The target is ornithine cyclodeaminase from Rothia, possibly a single domain of it: MRPADALARQLEGRCAGVAIAYLEIMSARRSRQQLAQWVSADCFHRLLPFFPKNPRQVRKEMLLTLPPVLLRVRAQRVHEELYEVVALLRCADKVRVVTMQMRLIYGTWLITSIEQPQSRVDED

The starting binder is a nanobody of 116 residues: QVQLQESGGGLVQPGGSLRLSCAASGDVSSIDDVGWYRQSPGKQRELVATILSDGLTAHVYSVKGRFTISRENAKNAWYLQMNSLKPEDTGVYYCHAYLRGGRNSWGQGTQVTVSS

A model of the two together, with the target as the first chain:
């Protein structure tokens, strides 16, 4: 296995856990502090307005009736310091897509972007 | 080793439909997952829909049941049916294949323009 392939497998494993945590945070089932160590400071700051502060603030489309189940995670190397990662998760009868970017920052791979496109594009 | 070629793009009025096709050649047995991505002017390329090797499909919410990815195994071809098109769907649409071993392949893209 090439070193770049091994790194992709390692980053996929991390992103799978982060994607599950992200969906649970957006449904107020997990503390947002659990995400802070795995994302860049700028990414965490951009996410703060979207995190519910209590269960009453959870948008209907973000509600979880069952724990998310990982179906697939795929990392694509864009260049030596950037990966794009897509995670697909089953949430009851729906499949949700979480997209992430990982960048090498001062020797550490951090998630610098995490999005669930439906939560931003289709709000209105 | 895998070549992808998109077709079916074009100019269409709002509310119209297009069917994009992606034909694969070469080492097609190495193809695992296939997806459609789009790149709008001034934006990064974004996932639109994907179909896994076992046939499971997923679509991003912004296409709201308007787009449907499908596969024709006999032809090594994948399709994106796009209905109820909006101006914001305008962009270059790319076919992407995730290959066994962590490699990937991209098509050259096909332009979709939704304008009156």
């Amino acid at each position: 296995m090439r070193p770049a392939d091994a790194l992709a497998r390692q980053l996929e494993g991390r992103c799978a856990g982060v994607a599950i945590a992200y969906l649970e945070i957006m449904s107020a089932r997990r503390s947002r502090q659990q995400l802070a160590q795995w994302v860049s400071a700028d990414c965490f700051h951009r996410l703060l307005p979207f995190f519910p502060k209590n269960p009453r603030q959870v948008r209907k489309e973000m509600l979880l009736t069952l724990p998310p189940v990982l179906l697939r995670v795929r990392a694509q190397r864009v260049h030596e310091e950037l990966y794009e990662v897509v995670a697909l998760l089953r949430c009851a009868d729906k499949v949700r897509v979480v997209t992430m970017q990982m960048r090498l920052i001062y020797g550490t791979w951090l998630i610098t972007s995490i999005e669930q496109p439906q939560s931003r594009v289709d709000e209105d | 080793q895998v070549q992808l070629q998109e077709s079916g793009g074009g100019l269409v009025q709002p509310g119209g439909s297009l069917r994009l096709s992606c034909a694969a050649s070469g080492d097609v047995s190495s193809i695992d997952d296939v997806g459609w991505y789009r790149q709008s002017p001034g934006k990064q390329r974004e996932l639109v829909a994907t179909i896994l090797s076992d046939g499971l499909t997923a679509h991003v919410y912004s296409v709201k049941g308007r787009f449907t990815i499908s596969r024709e195994n006999a032809k090594n071809a994948w399709y994106l049916q796009m209905n109820s098109l909006k101006p914001e769907d305008t962009g270059v649409y790319y076919c992407h294949a995730y290959l066994r071993g962590g490699r990937n392949s991209w098509g050259q893209g096909t332009q979709v323009t939704v304008s009156s």

The site combines a helical stretch of the target, from D5 to E12, with strands running from L71 to R103 that mix charged, polar and hydrophobic side chains. Numbering is sequential along each chain and follows no antibody scheme. Every structure and outcome here is computed rather than measured. Each mutant is compared with the parent, the best design so far, beginning with a nanobody that has no reliable pose on the target.

## Position 104

Binder N104, in CDR3, has no assignable contacts yet. Is N104->S worth synthesizing for tighter binding?

Prediction: Probably not; computed binding looks unchanged. The smaller polar side chain leaves the pose unsettled, and the parent stays.

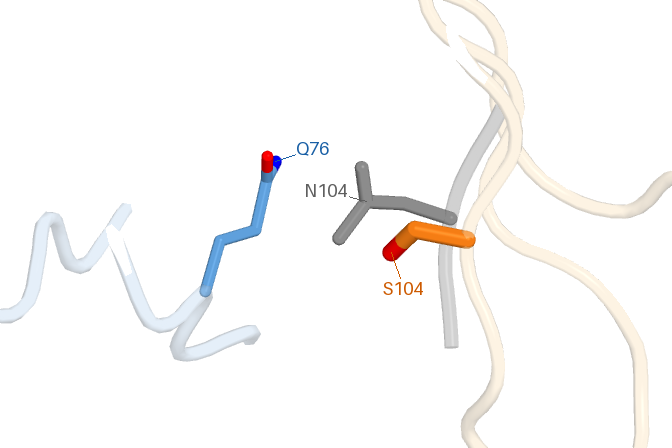
N104->S near target Q76, with the old side chain gray, the new one orange and target residues blue. Each close-up shows one of several predicted models, with close polar atoms joined by dashes; the text counts only contacts that most of the models share.

## Position 32

Binder D32, in CDR1, also has no known partner. Could D32->F boost binding?

Prediction: No, it is expected to reduce binding. With no dependable pose, contacts cannot explain the cost of trading an acid for a ring.

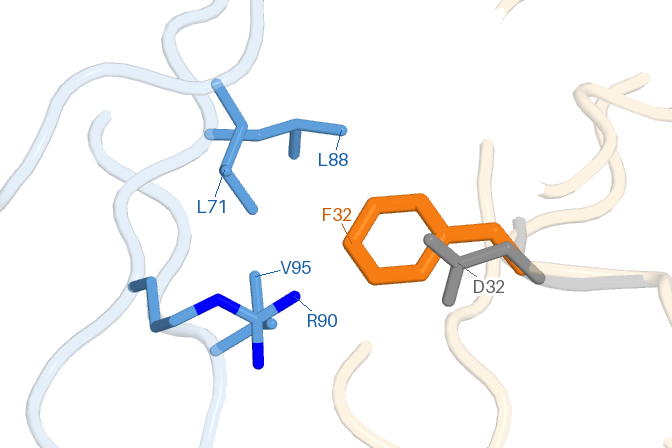
D32->F near target L71, L88, R90 and V95, with the old binder laid onto the new pose.

## Positions 56 and 104

Neither binder L56, in CDR2, nor N104 has established contacts. Is L56->Y + N104->S a good idea or a bad one?

Prediction: A bad idea; modelled binding drops. The pose remains uncertain. Since N104->S alone changes little, suspicion falls on the tyrosine.

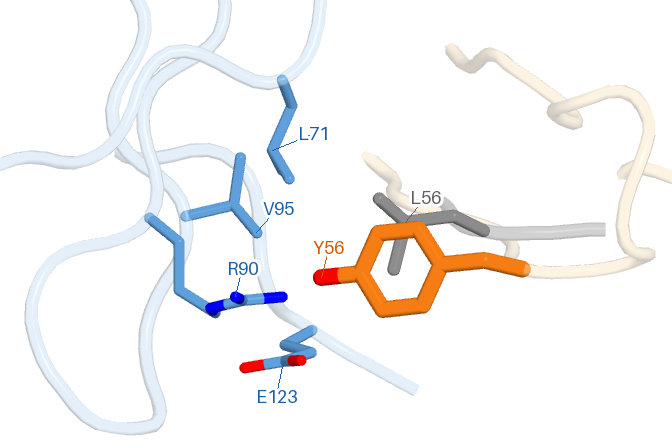
L56->Y near target L71, R90, V95 and E123.

## Position 102

Binder G102, in CDR3, has no side chain and no defined contacts. What is the effect of G102->R?

Prediction: Favourable; computed binding improves, and this mutant becomes the parent. R102 lies against target D5 and R9 and forms a salt bridge with E12. That charge pair probably helps anchor the nanobody, despite the like charge of R9 nearby.

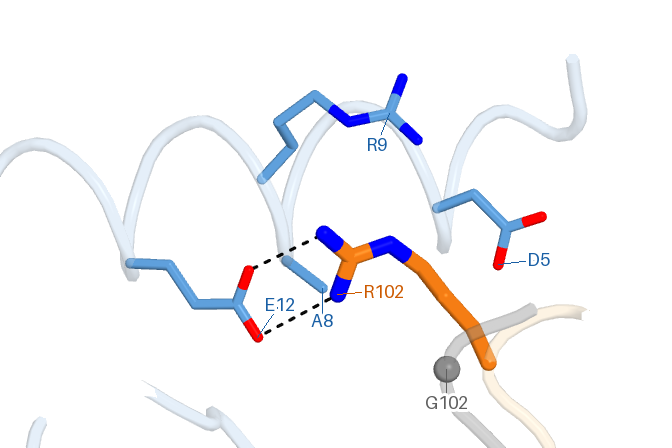
G102->R beside target D5, A8, R9 and E12.

## Position 98

Binder Y98, in CDR3, rests on target R74. Is Y98->W worth making?

Prediction: Yes, binding is predicted to tighten, and the replacement is kept. W98 covers target R74, A75 and Q76, while binder A58 moves from target L88 to V95. The broader ring system probably buries more of the strand.

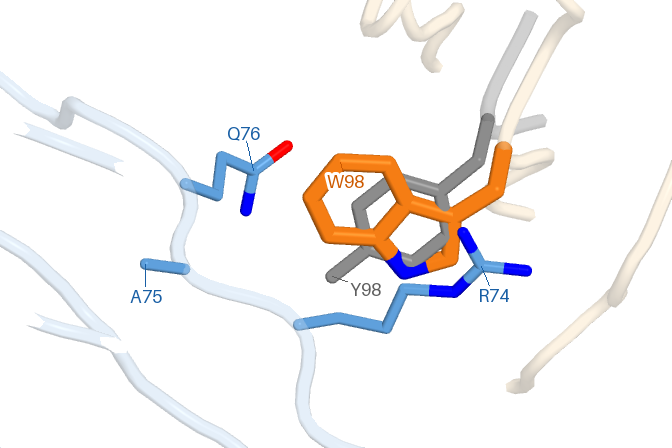
Y98->W beside target R74, A75 and Q76.

## Position 98 again

Binder W98 now spans target R74 to Q76. Could W98->H strengthen binding?

Prediction: No, modelled binding falls sharply. H98 reaches only R74. Binder D33 also stops packing against target R72, and binder W106 against Q76. Tryptophan leads both tyrosine and histidine, which suggests that ring area matters here.

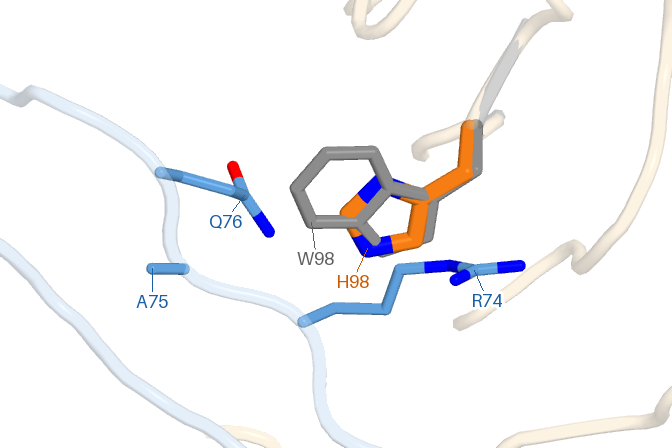
W98->H beside target R74, A75 and Q76.

## Position 56

Binder L56 touches target V95. Is L56->I a good idea or a bad one?

Prediction: A good idea; predicted affinity rises, giving a new parent. I56 meets both L71 and V95. Binder A58 regains target L88, though binder Y61 leaves target Q118. Branching nearer the backbone seems to fit this hydrophobic patch better.

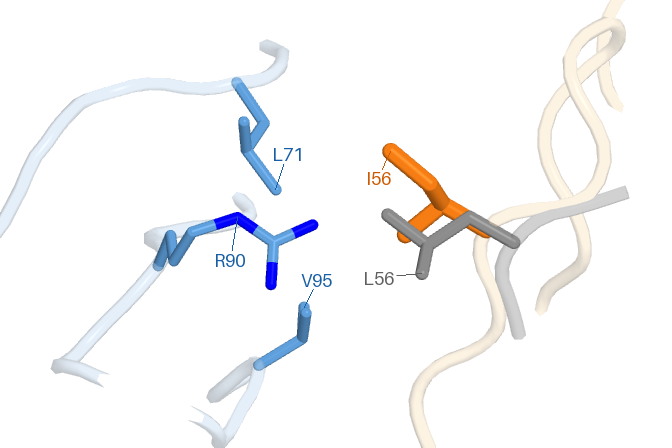
L56->I near target L71, R90 and V95.

## Back to position 102

Binder R102 touches target D5 and pairs with E12, close to R9. How does R102->H affect binding?

Prediction: Unfavourably; computed binding suffers. H102 rests on R9, and binder Y61 recovers target Q118, but the salt bridge is gone. Shorter and mostly uncharged, histidine is probably a poor partner for E12.

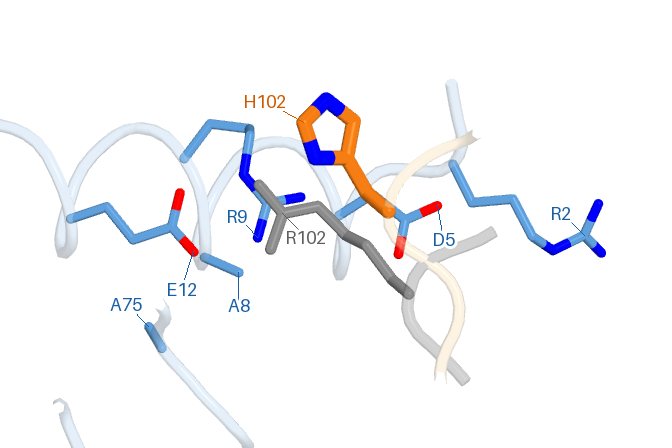
R102->H among target D5, R9 and E12.

## Position 50

Binder T50, in CDR2, sits against target L88. Is T50->P worth synthesizing?

Prediction: No, it is expected to bind worse. P50 still touches L88, so the contacts offer no explanation. Proline lacks a backbone NH and may disturb the binder's own strand.

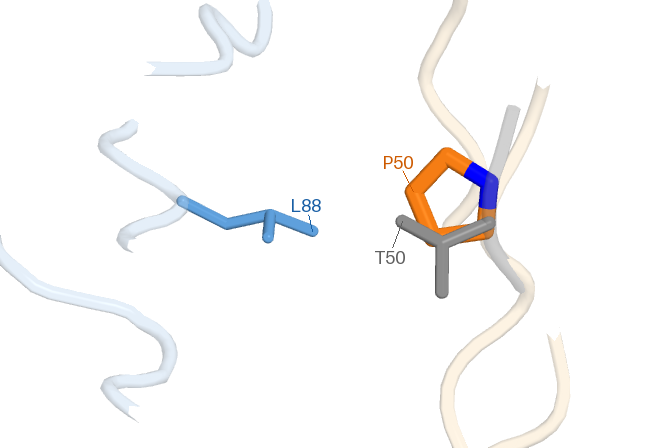
T50->P beside target L88.

## Positions 32 and 33

Binder D32 forms a salt bridge with target R74, and binder D33 pairs with R72 and R74. Could D32->E + D33->G boost binding?

Prediction: No, predicted binding drops steeply, and the pose becomes unreliable. Glutamate keeps its charge but is longer, while glycine removes an acid and loosens the loop. Either could upset the pairing with the arginines.

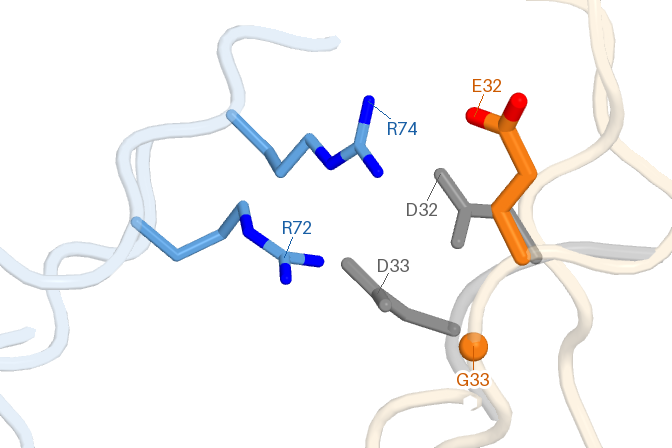
D32->E + D33->G near target R72 and R74, with the mutant laid onto the parent's pose.

## Position 52

Binder L52, in CDR2, nestles against target R72 and L88. Is L52->F a good idea or a bad one?

Prediction: A bad idea; modelled binding drops. F52 keeps those neighbours and adds V86, but the nanobody shifts. Binder Y37 picks up target V78 and E84, and binder Q44 hydrogen-bonds to target H79. Meanwhile binder T50 and A58 lose L88, and I56 loses L71. The ring may be too bulky to let the rest of CDR2 sit close.

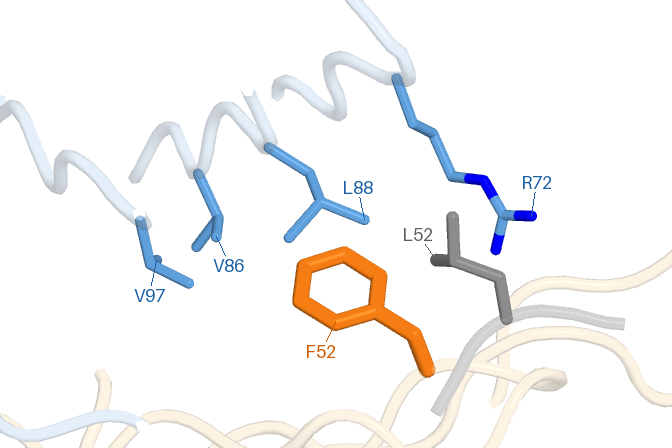
L52->F among target R72, V86, L88 and V97.

## Position 33

Binder D33 bridges target R72 and R74. What does D33->S do to binding?

Prediction: It is strongly unfavourable; computed binding falls far, and no trustworthy pose remains. Serine is polar but neutral, so the negative charge appears essential. Losing it could also account for the result with D32->E + D33->G.

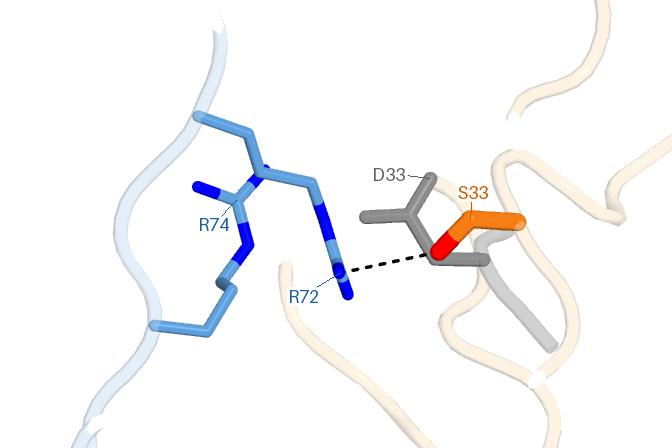
D33->S near target R72 and R74.

## Positions 101 and 102

Binder G101 grazes target R2, while R102 touches D5 and pairs with E12 near R9. Is G101->L + R102->F worth making?

Prediction: No, it is expected to bind far worse. The pose moves, L101 finds no lasting partner, and F102 lies on R9. Losing the salt bridge probably hurts, but that cannot be separated from losing glycine's flexibility.

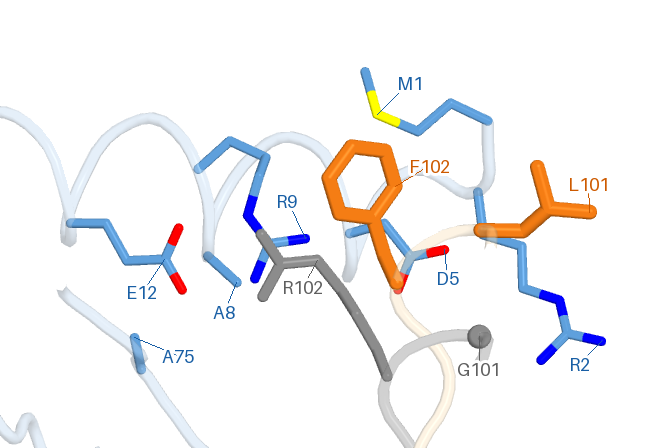
G101->L + R102->F near target R2, D5, R9 and E12.

## Positions 57 and 104

Binder T57 only brushes target V95, and binder N104 is just within reach of Q76. Could T57->A + N104->Y boost binding?

Prediction: Yes, predicted binding rises, and both replacements pass into the parent. A57 still makes only glancing contact with V95. Y104 packs against Q76 and hydrogen-bonds to the backbone of target R77. Binder H96 gains packing on Q76, while binder Y61 loses target P117. The new contacts point toward tyrosine, but neither replacement is tested alone.

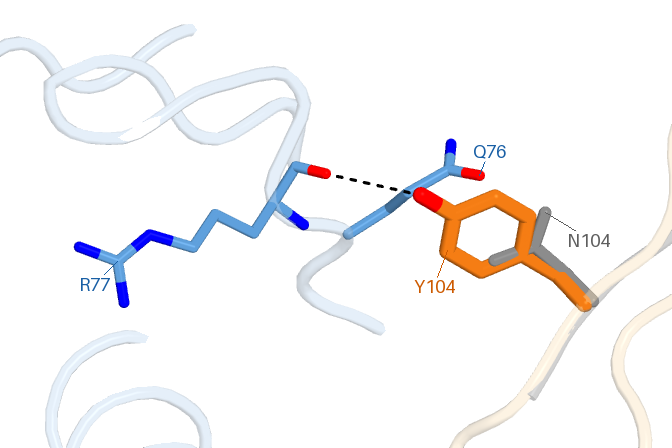
N104->Y beside target Q76 and R77.

## Position 102 revisited

Binder R102 lies along target D5 and R9, still paired with E12. Is R102->S a good idea or a bad one?

Prediction: A bad idea; modelled binding drops. S102 scarcely reaches R9, and the backbone of binder G101 loses its hydrogen bond to target R2. Relief from the like charge of R9 apparently cannot repay the lost salt bridge and packing.

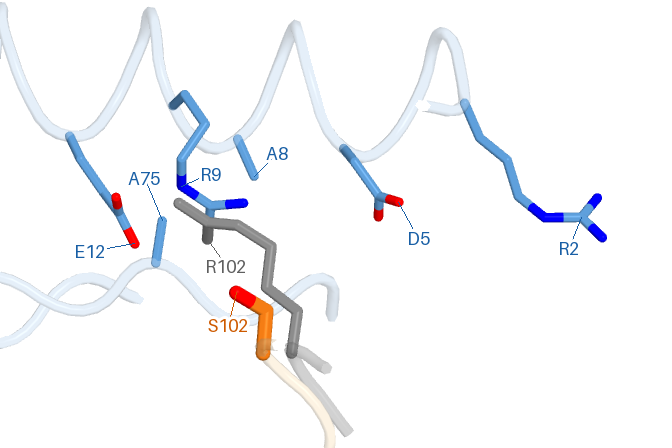
R102->S near target R2, D5, R9 and E12.

## Position 52 revisited

Binder L52 still contacts target R72 and L88. What is the effect of L52->E?

Prediction: Very unfavourable; computed binding falls heavily, and the pose is no longer dependable. Although R72 is a possible partner for an acid, burying a charge against L88 is probably too costly.

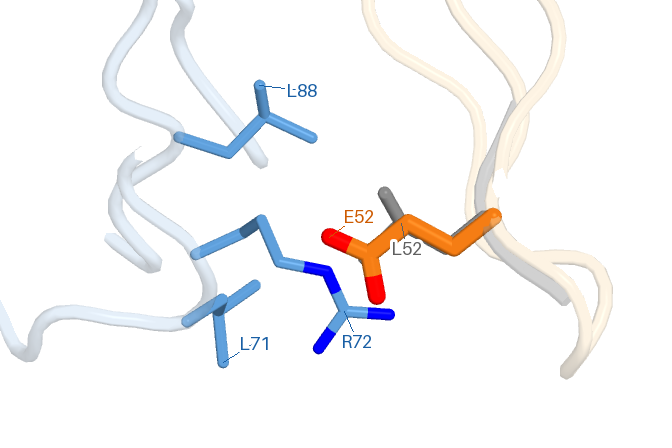
L52->E near target L71, R72 and L88, with the mutant laid onto the parent's pose.

## What does this target want?

The best design carries L56->I + T57->A + Y98->W + G102->R + N104->Y. It has a confidently modelled interface and is predicted to bind far better than the starting nanobody.

Its sequence is: QVQLQESGGGLVQPGGSLRLSCAASGDVSSIDDVGWYRQSPGKQRELVATILSDGIAAHVYSVKGRFTISRENAKNAWYLQMNSLKPEDTGVYYCHAWLRGRRYSWGQGTQVTVSS

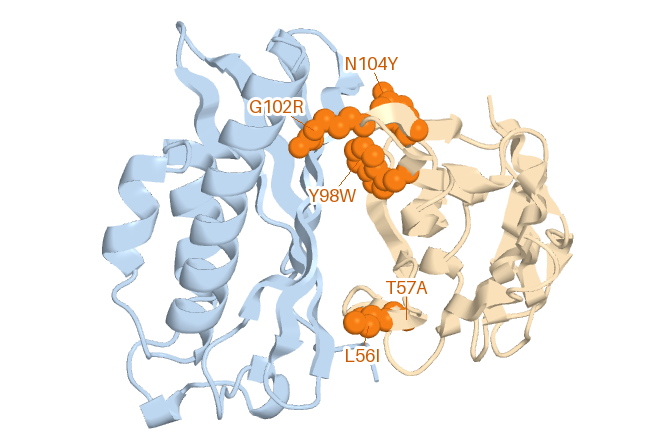
The whole final complex, with the target pale blue, the binder pale orange and the side chains that differ from the start as orange spheres.

The predictions favor matched charges: aspartates at binder 32 and especially 33 facing target R72 and R74, and arginine at binder 102 reaching E12. They favor a broad aromatic at binder 98, over target R74 to Q76. Tyrosine at 104 appears to suit Q76 and R77, though its evidence is shared with A57.

On the hydrophobic patch of target L71, L88, V95 and V97, they favor modest side chains: binder T50, L52, I56 and A58. The framework adds contacts that no mutant tests directly, with binder Q44 meeting target Q101, R45 pairing with E84, L47 resting on V86 and T99, and Y61 meeting E61.

The changes to avoid, according to the predictions, are removing the charge at binder 33 or 102, shrinking the ring at 98, placing proline at 50, and putting a bulky ring or an acid at 52.